Substitutions in a minibinder against 5-formyltetrahydrofolate cyclo-ligase

The target was 5-formyltetrahydrofolate cyclo-ligase from Arboricoccus pini.

Target sequence: MASRQAAQHLVEALADFLPATVAVFHALPEEIDAGPLIACLRARSCNIALPRQIRPGEALALHLTEPDTELRPGPFGVHEPLPDAAAAHPKIIIVPLLGYDFKGNRLGYGAGFYDRTLAHWRKVEPNLKAIGYGYALQWMDQLPVGAADETLDGVCTEQGFTWIR

Starting binder: MKFIFYVSKLDVDELFELWAKQLEKFGISKDDLSLIEEPESGDNMILILEINKPVKRKNLIARMLKGLASYIMKQNGDDDEVTVEIEEDE

The two are predicted to dock like this:
């Protein structure tokens, strides 16, 4: 399965940085399933955070979760932790992709949530690793110059992991 | 199959070239594509992209094409969200 292969590639590439608090995502149906990754990270004693939308125009809140943590539907159909769930301080943020290149540019969802989230956490955690996670088919050899405000540090798909730089 | 996008403030020829390049990875050539532009008010328009062959993973394709349109619009100062509708032949 593509999602199991991607998860294995990611944990192998990040072995020297684990265990850590890792922010992951709850995948939309068309996105690569992050469930296998969450399982692999927990098996390596990582704390898992999931995002919650606060409001348009703001960075995502990141909350610690356990396997039995209650989630509820969020504004875009993505299940989210409850607002009172414990806040997380991640060292690694796994970013869902719509598209990516090997210069670290990415095509995100238009609302800019991950750009704002990465900008915030890079100020707070200078060694933050932002890792794009998706299918290899989402590779784009020519993203237009410009508006991806925050670049990725690495990209992981079912075909492997690539550090950007 | 048809993908219907509600967009503004973008160069349609530029967008179509980006869409075509990405669709090659799904086995869809430029010859399989047709594009209809329907102007609305101001800078707004409707783009209808027709793919003249069976399409796998339509929802992933729709989101990627929508994302490319949003990316170009943002570069032109338009932060509006692009919407996409899928119209199947059956």
């Amino acid at each position: 399965m593509a999602s199991r292969q991607a998860a294995q590639h990611l944990v192998e590439a990040l072995a020297d940085f684990l265990p850590a608090t890792v922010a992951v995502f709850h995948a939309l149906p068309e996105e690569i399933d992050a469930g296998p990754l969450i399982a692999c990270l927990r098996a390596r004693s990582c704390n898992i955070a999931l995002p919650r939308q606060i409001r348009p125009g703001e960075a995502l809140a990141l909350h610690l979760t356990e396997p039995d943590t209650e989630l509820r539907p969020g504004p875009f159909g993505v299940h989210e932790p409850l607002p009172d769930a414990a806040a997380a301080h991640p060292k690694i943020i796994i970013v869902p992709l719509l598209g990516y290149d090997f210069k670290g540019n990415r095509l995100g969802y238009g609302a800019g949530f991950y750009d704002r989230t990465l900008a915030h956490w890079r100020k707070v955690e200078p060694n933050l690793k932002a890792i794009g996670y998706g299918y290899a088919l989402q590779w784009m050899d020519q993203l237009p110059v410009g508006a991806a405000d925050e670049t990725l540090d690495g990209v992981c798909t079912e075909q492997g992991f690539t550090w950007i730089r | 199959m048809k993908f219907i996008f509600y967009v503004s403030k973008l160069d349609v020829d530029e967008l179509f070239e980006l869409w075509a390049k990405q669709l090659e990875k799904f086995g869809i050539s430029k010859d399989d594509l047709s594009l209809i532009e329907e102007p609305e008010s101001g800078d707004n328009m409707i783009l209808i992209l027709e793919i003249n062959k069976p399409v796998k993973r339509k929802n992933l394709i729709a989101r990627m094409l929508k994302g490319l349109a949003s990316y170009i619009m943002k570069q032109n100062g338009d932060d509006d969200e692009v919407t996409v509708e899928i119209e199947e032949d059956e």

All structures, and every verdict on whether binding rose, fell or held, came from computation rather than measurement.

Trial 1. Met64Arg with Gln75Glu ranked worse than the starting design, the initial reference. In the binder's second helix, Met64 had rested against target Gln138, and Gln75 had hydrogen-bonded to the backbone of target Val145. The variant could not be placed reliably on the target. Either new charge may have been responsible.

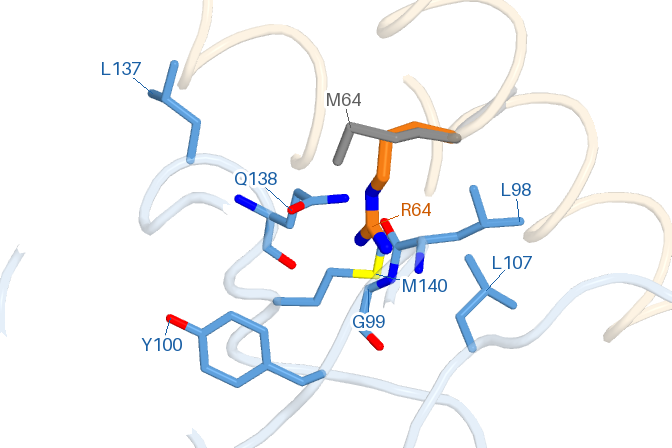
Met64Arg overlaid on the earlier pose near target Leu98, Gln138 and Met140, with the old side chain gray, the new one orange and target residues blue. Here and below, any dashes link polar atoms that lie close in one sampled model; some don't hold up in repeat predictions, and the text doesn't count them.

Trial 2. Met64Ile alone was predicted to be tolerated, ranking about level with the reference, which stayed in place. Isoleucine gave up the contact with target Gln138 and only grazed Leu98, Leu107 and Met140, while binder Gln22 lost its hydrogen bond to the target Leu137 backbone. A shorter nonpolar residue apparently sufficed beside this hydrophobic patch.

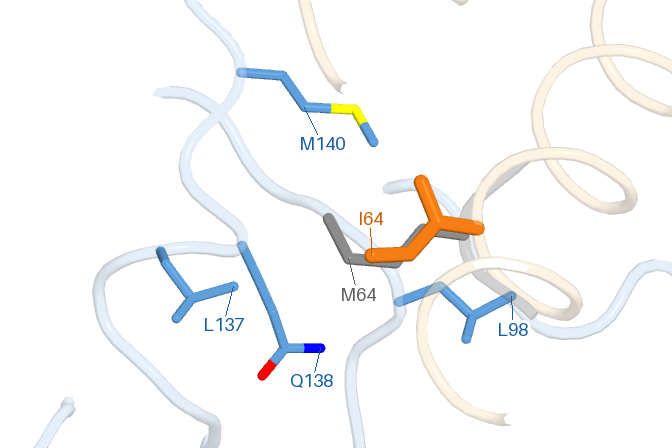
Met64Ile beside target Leu98, Gln138 and Met140.

Trial 3. Leu60Ile was computed to be unfavorable. Leu60, early in the second helix, had lain against target Gln138, but its isomer yielded no dependable binding pose. Since hydrophobicity hardly changed, shape probably mattered: isoleucine branches closer to the backbone.

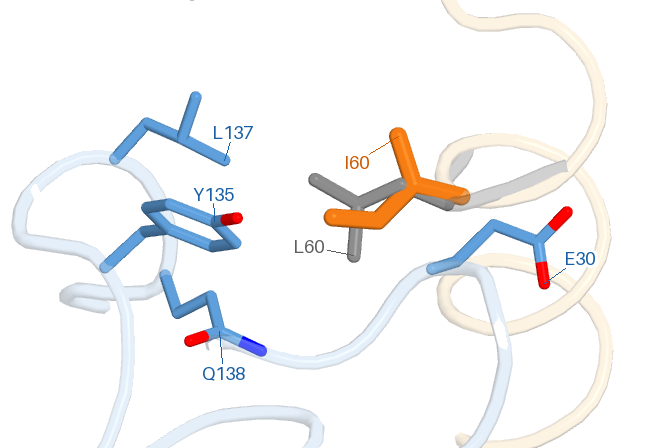
Leu60Ile near target Glu30, Tyr135 and Gln138.

Trial 4. Met64Asn with Lys74Arg ranked worse. Met64 had contacted target Gln138, whereas Lys74, farther along the helix, had only brushed target Asp115 and Asp149. The variant's pose was uncertain. A short polar residue at 64 was a plausible cause, though the two substitutions were not separated.

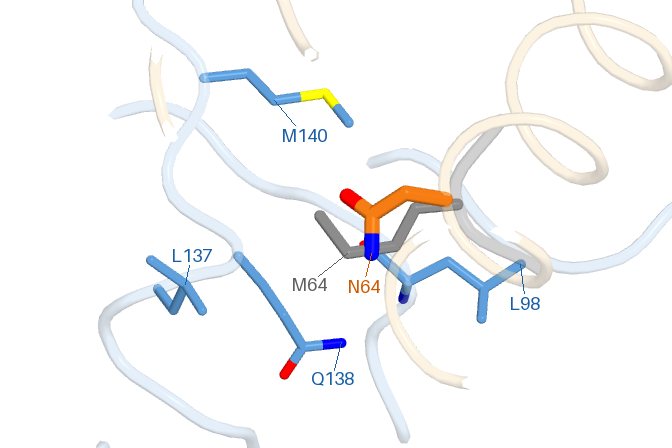
Met64Asn near target Leu98, Gln138 and Met140.

Trial 5. Asn59Leu with Lys66Gly was predicted to bind more tightly, and this design became the reference. Near the start of the second helix, Leu59 packed against target Glu30 as asparagine had, and added a hydrogen bond to it through the binder's backbone. Leucine may have helped seat the helix end against that loop. Position 66 made no lasting target contact with either residue, but an indirect contribution could not be excluded.

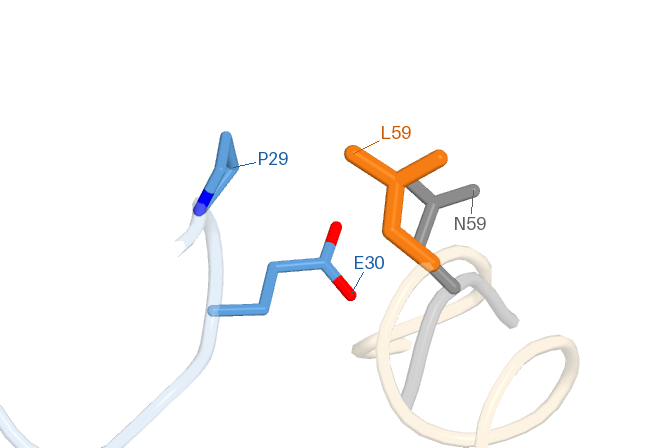
Asn59Leu beside target Pro29 and Glu30.

Trial 6. Leu60Asn was predicted to be severely damaging. In the reference, the backbone of Leu60 hydrogen-bonded to target Glu30; with asparagine, no trustworthy pose emerged. Any of the residues tried here could in principle make that bond, so the failures of both asparagine and isoleucine suggested that leucine's particular shape helped position the backbone.

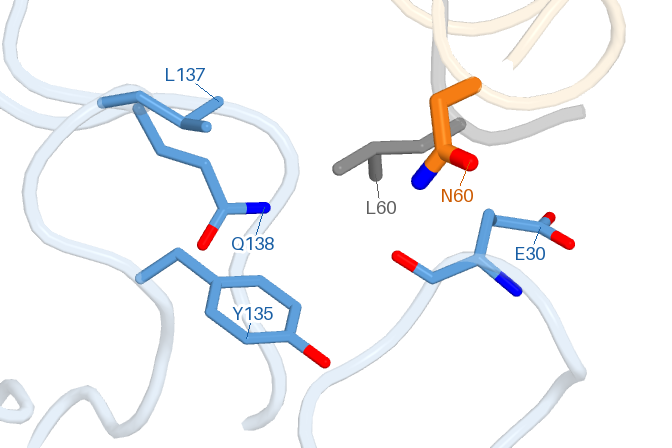
Leu60Asn near target Glu30, Tyr135 and Leu137.

Trial 7. Arg63Val ranked worse. Reaching out from the second helix, arginine had leaned on target Leu28 and hydrogen-bonded to the Pro29 backbone. Valine touched target Glu30 and Leu98 instead, and binder Leu59 and Leu60 gained contacts with target Pro29 and Gln138, respectively. The extra packing apparently could not replace a long side chain with a hydrogen-bonding tip.

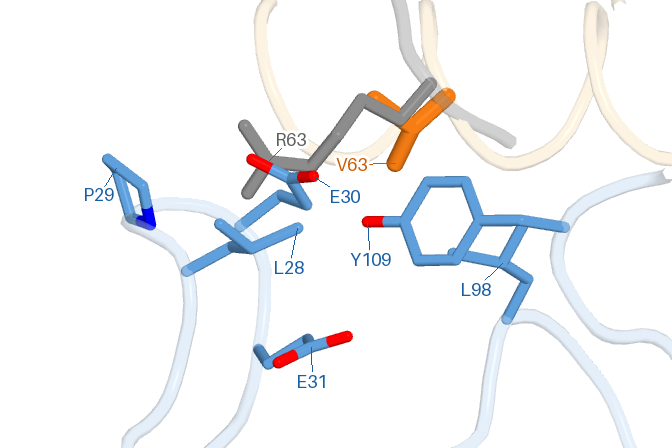
Arg63Val among target Leu28, Pro29, Glu30 and Leu98.

Trial 8. Phe26Tyr was computed to be favorable and was carried into the reference. Both rings, on the binder's first helix, packed against target Leu137. Elsewhere, binder Leu59 gained contact with target Pro29 and binder Glu81 with target Ala111, while Met64 left target Gln138. The added hydroxyl had no evident target partner, so the local contacts did not explain the gain.

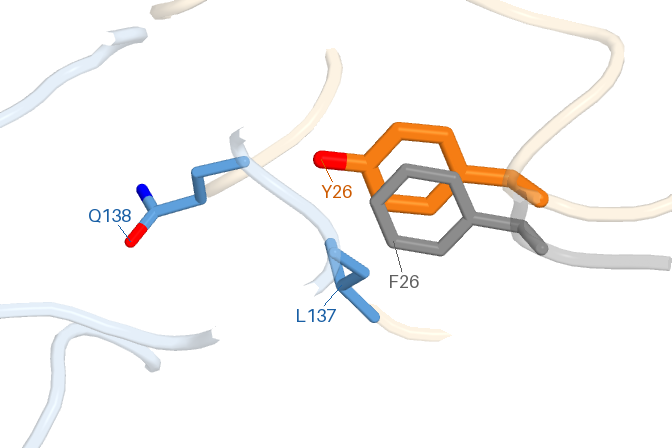
Phe26Tyr beside target Leu137 and Gln138.

Trial 9. With Lys25Tyr, the binder was predicted to bind much more weakly. This first-helix position lay against target Trp139 before and after. However, the backbones of binder Lys58, Leu59 and Leu60 all lost their hydrogen bonds to target Glu30, despite new packing by binder Arg57, Leu60 and Arg63. The bulky ring may have shifted the binder enough to disturb that distant anchor.

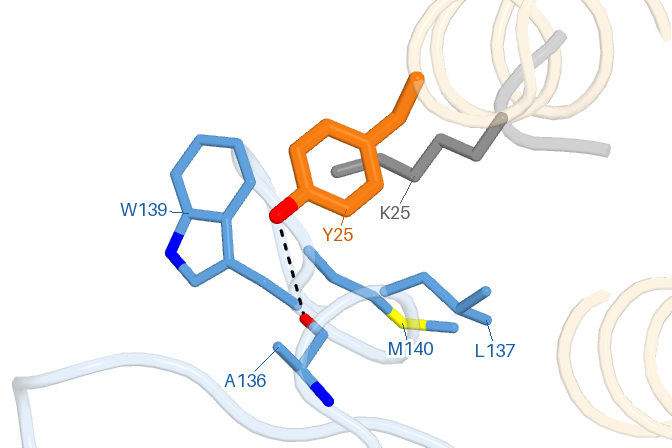
Lys25Tyr near target Leu137, Trp139 and Met140.

Trial 10. Arg63Leu ranked far worse. Arginine had been packing against target Leu28 and Tyr109 while hydrogen-bonding to the Pro29 backbone, and the leucine variant had no reliable pose. As with valine, hydrophobicity seemed a poor exchange for arginine's reach and polar end.

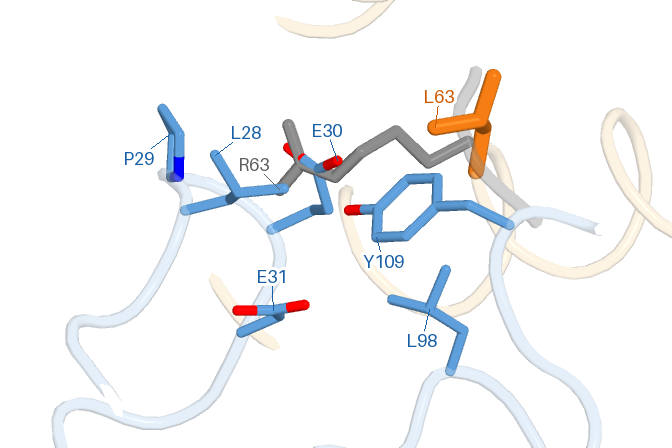
Arg63Leu among target Leu28, Pro29 and Tyr109.

Trial 11. Lys21Arg with Gly67Ala was computed to be unfavorable. On the first helix, arginine preserved lysine's salt bridge to target Asp141. On the second, alanine pressed against target Leu107, which glycine had scarcely reached. Binder Arg63 gained a salt bridge to target Glu30, but Lys58 and Leu59 lost their backbone bonds to it, and Leu59 left target Pro29. The added methyl may have nudged the helix, although neither substitution was tested alone.

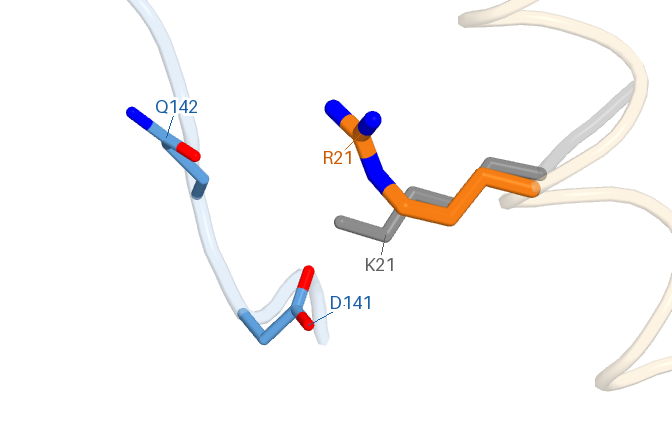
Lys21Arg beside target Asp141 and Gln142.

Trial 12. The pair Tyr26His and Met64Leu was predicted to be strongly damaging. Tyr26 had covered target Leu137, and Met64 by then rested on target Met140. With a smaller, more polar ring at one site and a branched chain at the other, the pose became uncertain. Either hydrophobic contact could have suffered.

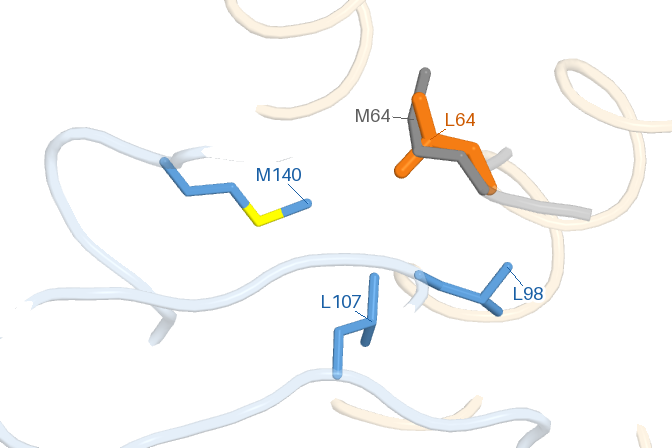
Met64Leu near target Leu98, Leu107 and Met140.

Trial 13. Met64Trp with Glu81Tyr also ranked far worse. Met64 had contacted target Met140, and Glu81, in a binder loop, had touched target Ala111. No convincing pose was found. Crowding by either large ring was a possible explanation.

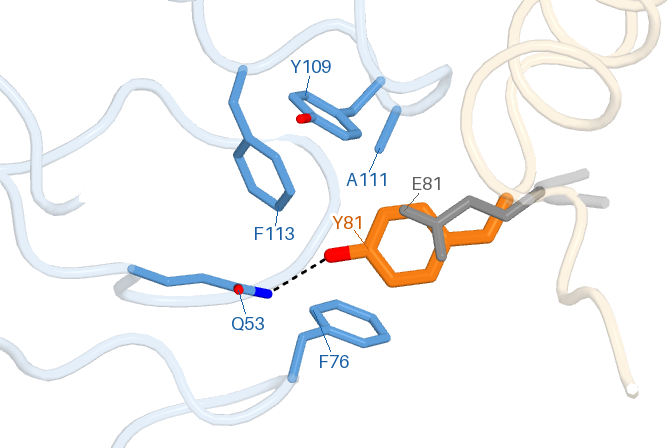
Glu81Tyr near target Phe76, Tyr109 and Ala111.

Trial 14. Tyr71Lys was predicted to be advantageous and gave a new reference. Tyrosine, late in the second helix, had hydrogen-bonded to the backbone of target Pro144, Val145 and Gly146 and packed against the first two. Lysine kept the Pro144 packing and formed a salt bridge with target Asp149, which probably helped outweigh the lost bonds. Binder Gln75 also gained a bond to the target Val145 backbone, and Arg63 reached target Leu98, while Glu81 left target Ala111.

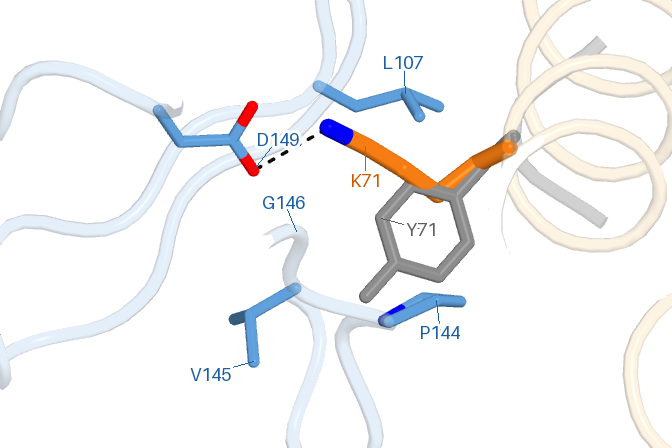
Tyr71Lys beside target Pro144, Val145 and Asp149.

Trial 15. Glu40Leu with Pro54Glu was computed to be essentially neutral and was not kept. These binder positions, in the second strand and a loop, had no persistent target contact before or after, which fitted the outcome. Binder Lys71 picked up packing against target Val145 without apparent benefit.

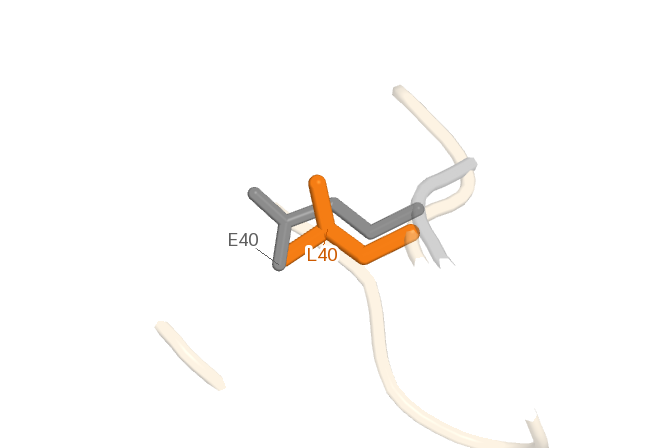
Glu40Leu, with no target residue close enough to be drawn.

Trial 16. Combining Arg63Phe with Met64Ile was predicted to weaken binding greatly. Phenylalanine retained arginine's packing against target Leu28, Leu98 and Tyr109 and added Phe76, but lost the bond to the Pro29 backbone. Position 64 moved from target Met140 to Leu98. Binder Leu59 stopped packing on target Glu30, though Lys71 gained a bond to the target Arg106 backbone. Met64Ile had been tolerated in an earlier background, whereas other Arg63 replacements had not, making the loss of arginine the likelier cause.

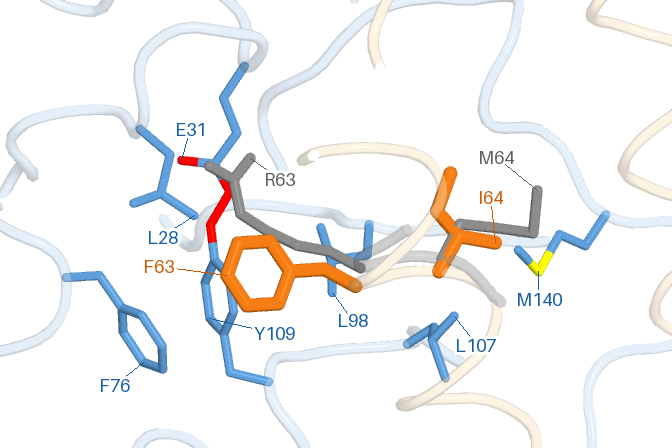
Arg63Phe and Met64Ile among target Leu28, Phe76, Leu98, Tyr109 and Met140.

Trial 17. Lys25Asn with Lys58Pro ranked better, and both were kept. Like lysine, Asn25 hydrogen-bonded to the target Trp139 backbone, but it also bonded to the Leu137 backbone and packed there instead of on Trp139. Pro58, lacking a backbone NH, lost the bond to target Glu30, though proline often suits the start of a helix. Binder Gln22 gained a bond to the target Trp139 backbone, Arg57 settled against target Glu30 and Tyr135, and Lys21 lost its salt bridge to target Asp141. The compact amide may have fitted this stretch of backbone better, but the credit could not be divided.

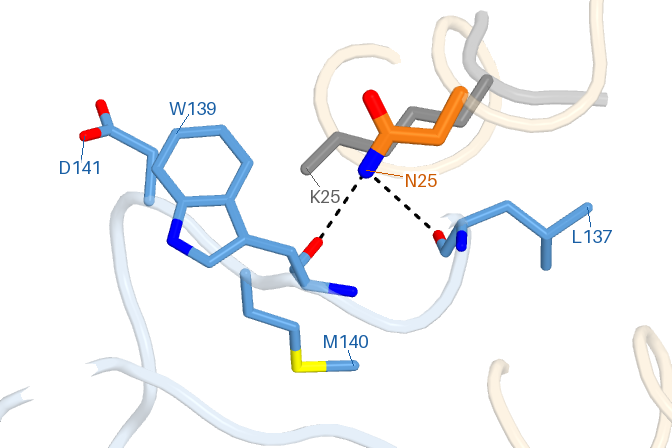
Lys25Asn beside target Leu137, Trp139 and Met140.

The best design overall came from trial 17 and carried Lys25Asn, Phe26Tyr, Lys58Pro, Asn59Leu, Lys66Gly and Tyr71Lys. It ranked far better than the start, with a confidently predicted interface.

Final binder: MKFIFYVSKLDVDELFELWAKQLENYGISKDDLSLIEEPESGDNMILILEINKPVKRPLLIARMLGGLASKIMKQNGDDDEVTVEIEEDE

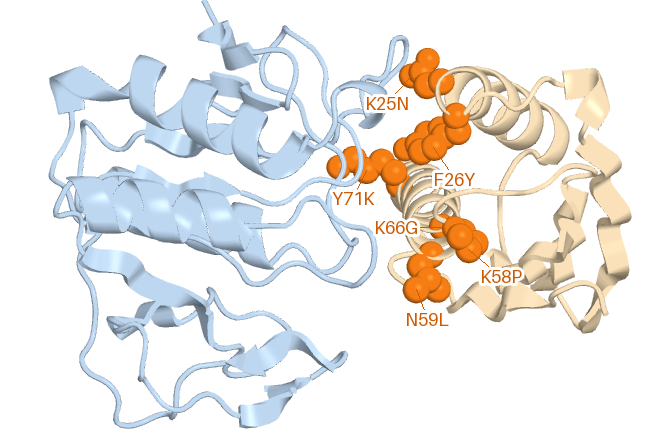
The final complex, with the target pale blue, the binder pale orange and side chains that differ from the start as orange spheres.

On the binder's first helix, the predictions favored tyrosine at 26 against target Leu137. The best design also placed amides at 22 and 25 along the target's Leu137 to Trp139 backbone, and Leu18 against target Gln142 and Pro144.

On the second helix, they favored leucines at 59 and 60, with their backbones bonded to target Glu30, and arginine at 63, combining nonpolar packing with a bond to the target Pro29 backbone. Nonpolar Met64 and Leu68 covered target Met140, with Leu68 also reaching Leu107 and Pro144. Lysine was preferred at 71, opposite target Asp149, while Lys74 bonded to the target Gly110 backbone.

The predictions argued against a bulky ring at 25, isoleucine or asparagine at 60, and hydrophobic replacements for Arg63. Polar, charged or very large residues at 64, leucine there, and alanine at 67 were also suspect, but were tested only in pairs. Added packing generally did not pay when it cost the hydrogen bonds to target Pro29 or Glu30.